Biochemist: The target is an ArsR-type helix-turn-helix domain protein from unclassified Candidatus Rokubacteria, and the sequence may cover just one domain.

Here is the target: MALLKIAQPHARAAAARSFHALADETRLRILDLLRDGERCVCELQDWLGMSQSALSFHLKTMKDAGLLIDRRQGRWVYYRLNPAGLSALEDTLSGLINHS

Our starting minibinder, 93 residues long, is: GIEEAERLVDEFLDRFDDFTEWQRFRIFFGIARLMAQDPGFAEFFLRRQGRLPPASLEQVRRLLERALRGEHPPKSAEAIAAEFRRIFRAAEQ

Where does it sit?

Structural biologist: The site spans target helix residues L33, C42, E43, D46 and W47, strand residues W76 and Y78, and loop residues D36, R39, C40 and R75. Every structure and binding outcome here is computed rather than measured.

Biochemist: Would the binder mutations R26Y+Q59M+P73S strengthen its grip on the target?

Structural biologist: No, the predicted grip is far weaker. R26 had a salt bridge to target D36, Q59 grazed target W47, and loop residue P73 rested against target C40, C42 and W76. The mutant cannot be placed reliably, so its contacts are unknown.

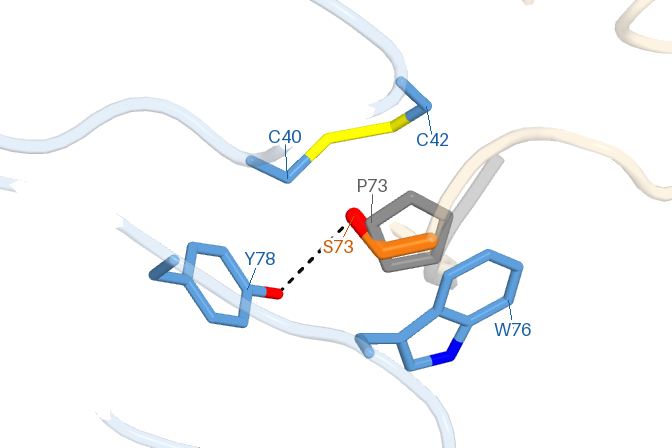
P73S near target C40, C42, W76 and Y78, with the old side chain gray, the new one orange and target residues blue. Here and below, any dashes link polar atoms that lie close in one sampled model; the discussion ignores those that don't recur across predictions.

Biochemist: What does E21A+F25Y+H72M do to the strength of the complex?

Structural biologist: It strengthens the modelled complex, and this becomes the working design. In helix 2, Y25 keeps the ring against target D46 and W47 and adds a hydrogen bond to D46, presumably through its hydroxyl. Position 72 gives up its bond to D46, while binder R62 gains a salt bridge there and L63 loses contact. Position 21 still only brushes target W47. Better pairing around D46 may explain the gain, but no mutation is isolated.

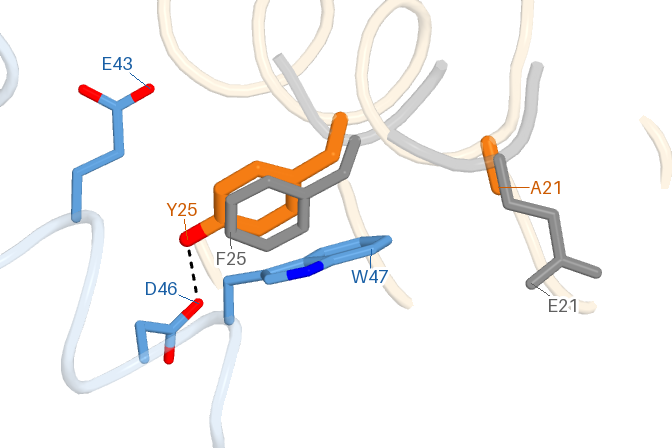
F25Y and E21A with target E43, D46 and W47.

Biochemist: Is A21S+R62K+G70I worse at binding than the working design?

Structural biologist: Yes, it is predicted to be far worse, with no dependable placement. R62 paired with target D46, and the G70 backbone hydrogen-bonded to target R75. Isoleucine may forbid a loop shape that glycine allows.

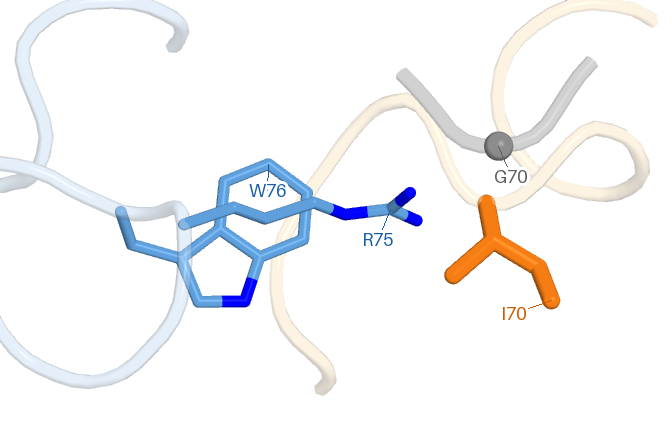
G70I beside target R75 and W76.

Biochemist: For binding, is I87V+E92D an upgrade or a downgrade?

Structural biologist: A predicted upgrade, and both mutations carry forward. These helix 5 positions have no steady target contact before or after. Binder E83 no longer lies near the like-charged target E43, which might help, but the contacts offer little explanation.

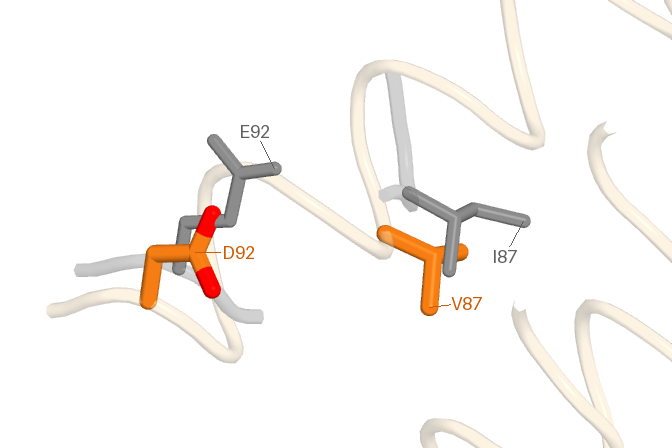
I87V and E92D, with no target residue close enough to draw.

Biochemist: Is binding gained or reduced with F29P+M72E+E83D?

Structural biologist: Greatly reduced in the prediction, which finds no trustworthy arrangement. F29 lay against target E43, and E83 formed a salt bridge with target R39. Proline may disrupt helix 2, and the shorter aspartate may not reach its partner.

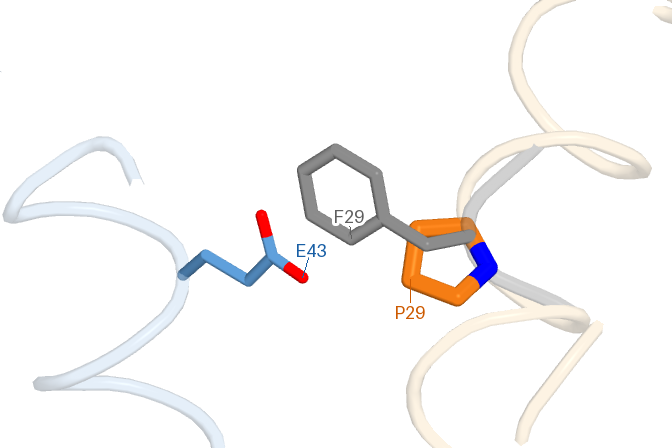
F29P near target E43, with the mutant laid onto the earlier design's pose.

Biochemist: Can you tell me how binding shifts, if at all, with Y25R+R62K+E83W?

Structural biologist: Predicted binding shifts sharply downward, and the new contacts are uncertain. Y25 and R62 both held target D46, while E83 paired with target R39, so three polar links are put at risk together.

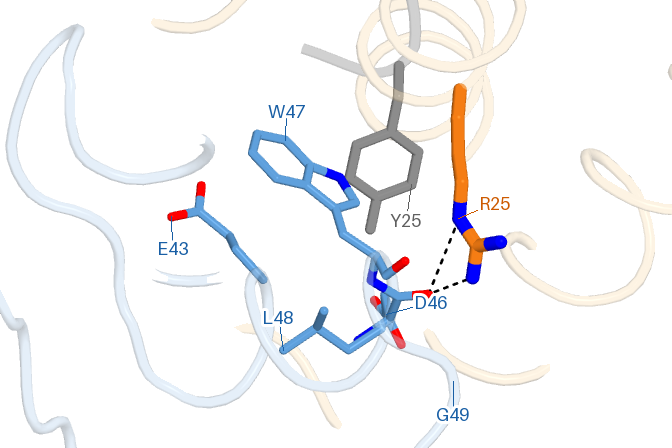
Y25R with target E43, D46 and W47.

Biochemist: Would R62A+R86V strengthen the grip?

Structural biologist: No, it weakens the computed grip. Alanine cannot keep the salt bridge from helix 4 to target D46, while position 86 skims target D36 either way. The missing bridge is the likelier cause, despite new packing between Y25 and target E43.

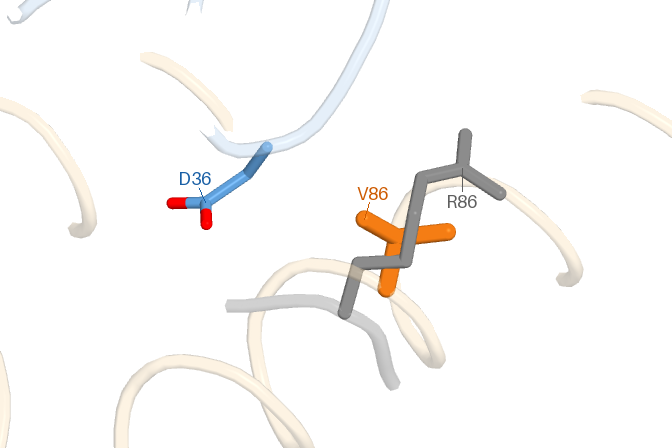
R86V beside target D36.

Biochemist: What does R26W+F29K+R66Y do to the strength of the complex?

Structural biologist: It weakens the predicted complex severely, leaving no clear binding geometry. The arginines that paired with target D36 and D46 become neutral rings, and the ring against target E43 becomes a lysine. Their effects cannot be separated.

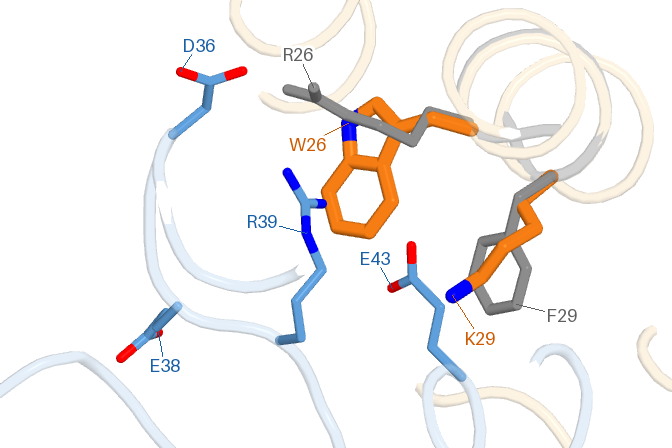
R26W and F29K near target D36, R39 and E43, laid onto the earlier design's pose.

Biochemist: Is R26K+R66V worse at binding than the working design?

Structural biologist: Yes, far worse by prediction. K26 preserves the salt bridge to target D36 and the packing against target R39, but V66 loses both packing and charge pairing with target D46. That suggests position 66 needs a long, positive side chain.

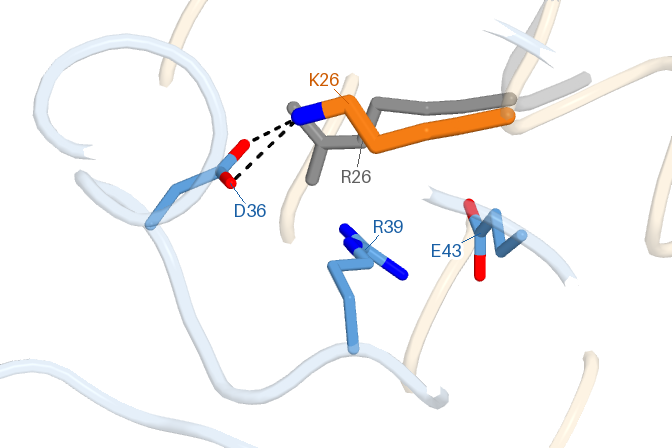
R26K with target D36, R39 and E43.

Biochemist: Is Q59L+P73I an upgrade or a downgrade?

Structural biologist: A large predicted downgrade, without a reliable placement. Q59 was peripheral, whereas P73 nestled against target C40, C42, W76 and Y78. Isoleucine is also nonpolar, so proline's compact ring or backbone constraint may be what matters.

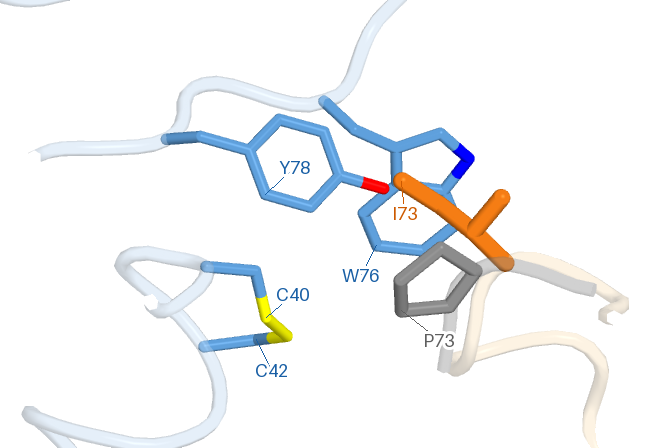
P73I near target C40, C42, W76 and Y78, laid onto the earlier design's pose.

Biochemist: Is binding gained or reduced with W22F+M72Q?

Structural biologist: Modelled binding is much reduced. W22 spanned target L33, R39, E43 and W47, but the smaller phenylalanine reaches only L33 and W47. R26 also stops packing against target R39. Q72 adds a hydrogen bond to target D46, apparently too little to replace the lost coverage.

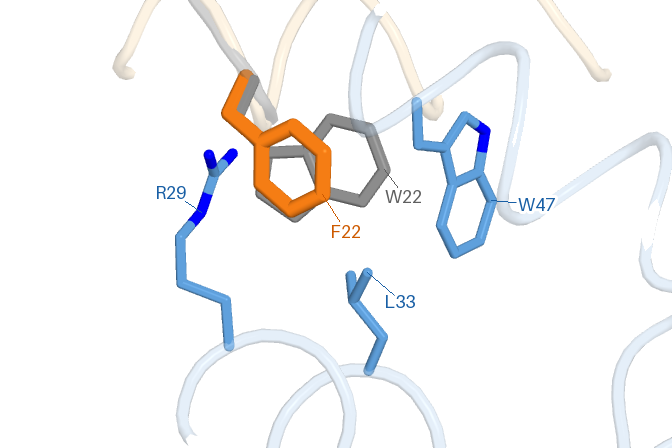
W22F near target R29, L33 and W47, with the old binder laid onto the new pose.

Biochemist: How does binding shift, if at all, with R66H+P73V?

Structural biologist: Steeply downward in the prediction, with the geometry unresolved. Histidine is shorter than arginine and mostly neutral, so it probably serves target D46 poorly. Valine also replaces the proline that fitted the target's cysteine and aromatic patch.

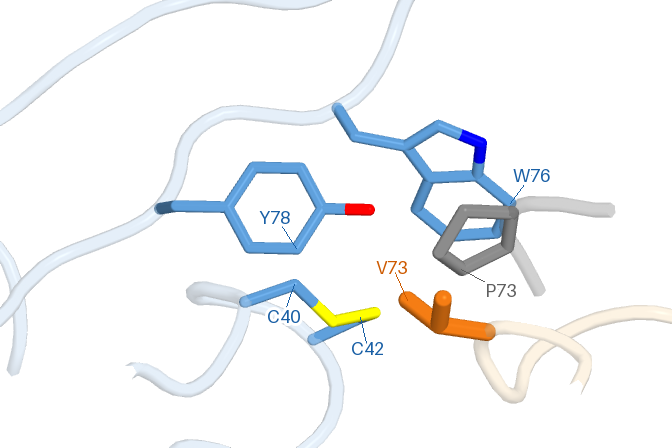
P73V with target C40, C42, W76 and Y78.

Biochemist: Would F29Y+M72V+E83Q strengthen the grip?

Structural biologist: No, the expected grip is much weaker. Y29 still lies against target E43, and V72 still grazes target W76. The visible loss is the salt bridge from position 83 to target R39, making the neutral glutamine the leading suspect.

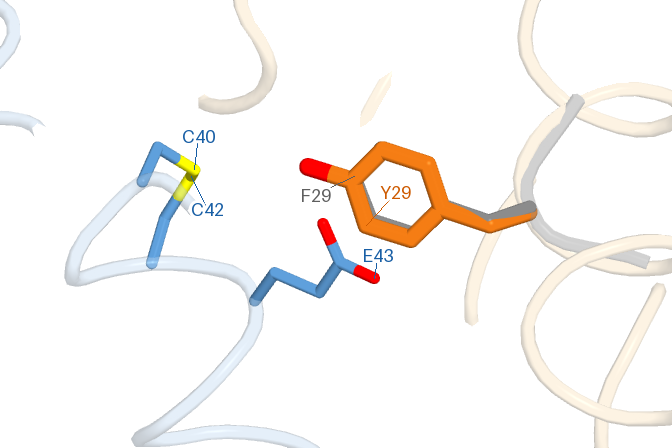
F29Y beside target C40, C42 and E43.

Biochemist: What does Y25A+M72I+P73E do to the strength of the complex?

Structural biologist: It weakens the computed complex greatly. A25 loses target D46 and scarcely reaches W47. E73 hydrogen-bonds to target Y78 but abandons C40 and C42, which I72 does little to cover. Binder W22 and R26 stop packing against target R39, and R62 loses its bridge. New contacts, including a bridge from binder R33 to target E43, do not compensate.

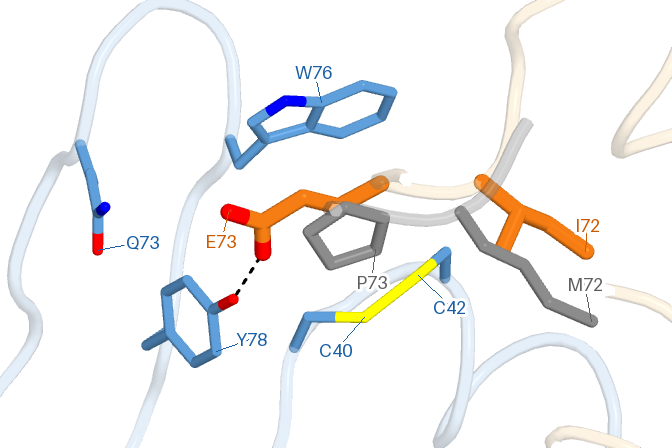
P73E and M72I with target C40, C42, W76 and Y78.

Biochemist: Is W22D+Y25A+P73E worse at binding than the working design?

Structural biologist: Yes, it is predicted to be much worse, and no convincing complex emerges. Both rings that covered target W47 are gone, and carboxylates at packing positions 22 and 73 would probably be costly to bury.

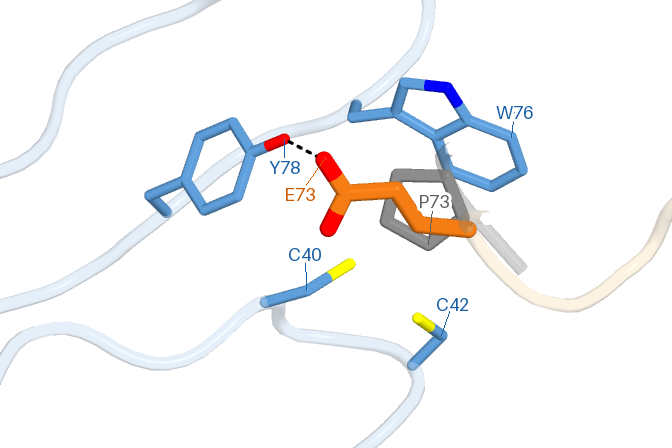
P73E with target C40, C42, W76 and Y78.

Biochemist: Is W22S+P73L an upgrade or a downgrade?

Structural biologist: A major computed downgrade, with contacts too uncertain to read. Serine is probably too small to span target L33 and W47, and leucine lacks proline's rigidity beside target W76, so both packing patches may suffer.

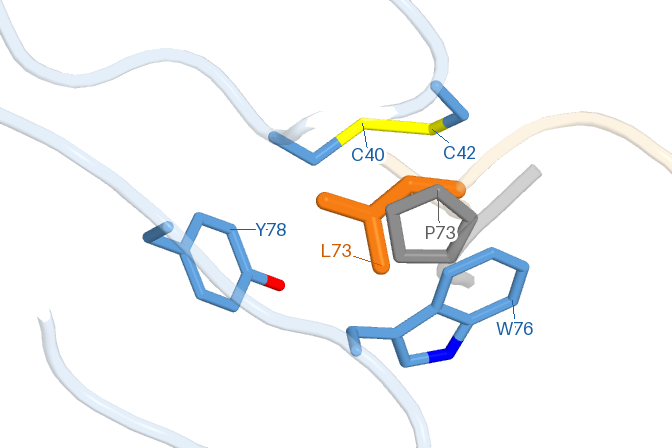
P73L with target C40, C42, W76 and Y78.

Biochemist: Is binding gained or reduced with R33Q+K75A+S76P?

Structural biologist: Predicted binding is gained, and this mutant becomes the working design. None of these binder positions steadily touches the target before or after, and E83 is again near target E43, so contacts do not explain it. The new proline might stiffen the loop carrying P73.

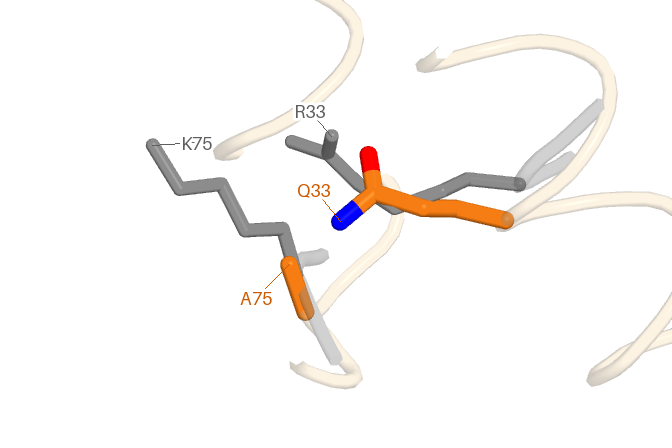
K75A and R33Q, with no target residue close enough to draw.

Biochemist: How does binding shift, if at all, with E71R+P74G?

Structural biologist: Modelled binding shifts far downward, with no secure placement. E71 only brushed target C42 and W76, and P74 only W76. Such light contacts explain little, though glycine could loosen the loop, and the charge reversal could also contribute.

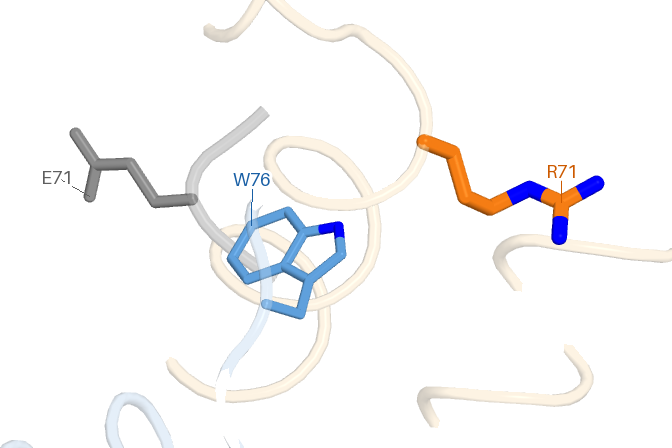
E71R near target W76, laid onto the earlier design's pose.

Biochemist: Would R26S+M72L strengthen the grip?

Structural biologist: No, predicted binding stays roughly where it was, so the working design stands. S26 loses the bridge to target D36 but replaces a like-charge approach to target R39 with a hydrogen bond. L72 still skims target W76. Among other adjustments, W22 gains a hydrogen bond to the target's L33 backbone, and R66 loses packing against target D46. Gains and losses plausibly cancel.

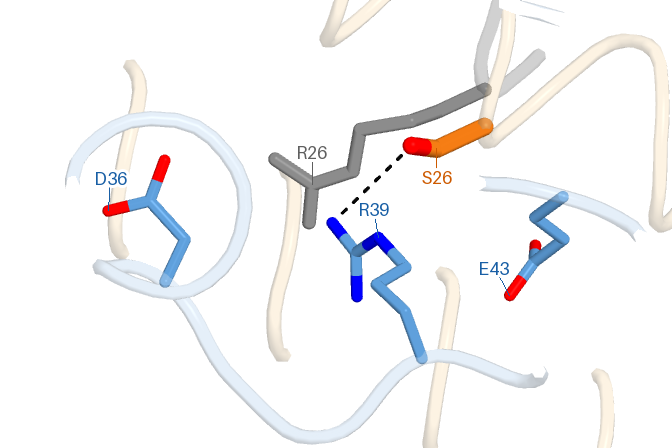
R26S with target D36, R39 and E43.

Biochemist: Which design comes out best overall?

Structural biologist: The one carrying E21A+F25Y+R33Q+H72M+K75A+S76P+I87V+E92D. It is predicted to bind far better than the start, with a confidently modelled interface.

Its sequence is: GIEEAERLVDEFLDRFDDFTAWQRYRIFFGIAQLMAQDPGFAEFFLRRQGRLPPASLEQVRRLLERALRGEMPPAPAEAIAAEFRRVFRAADQ

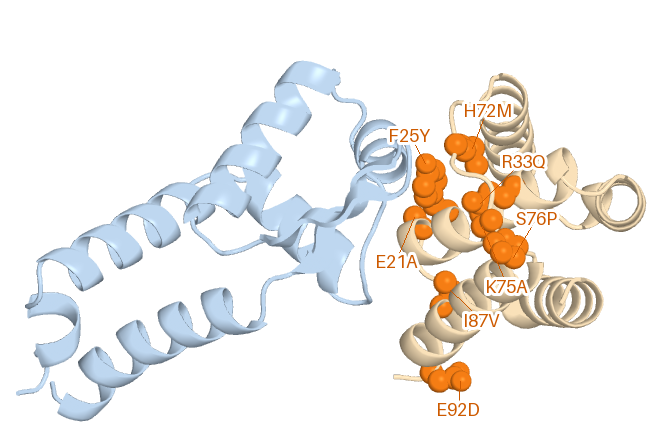
The final complex, with the target pale blue, the binder pale orange and side chains that differ from the start as orange spheres.

Biochemist: So what does this target want from a binder?

Structural biologist: The predictions favor an aromatic face on helix 2: tryptophan at 22 across target L33, R39 and W47, tyrosine at 25 against target D46 and W47, and phenylalanine at 29 against target E43. They favor surrounding D46 with that tyrosine's hydrogen bond and arginines at 62 and 66, and meeting target R39 with glutamate at 83. In the loop, they favor glycine at 70, whose backbone bonds to target R75, and proline at 73 against target C40, C42 and W76. Position 26 looks more flexible, accepting serine alongside M72L.

They disfavor mutants that shrink the aromatic rings, remove the charged partners of target D46 or R39, or replace G70, P73 or P74. Changes away from the interface can also improve predicted binding. Because the mutations all come in groups, each single-position preference remains an inference.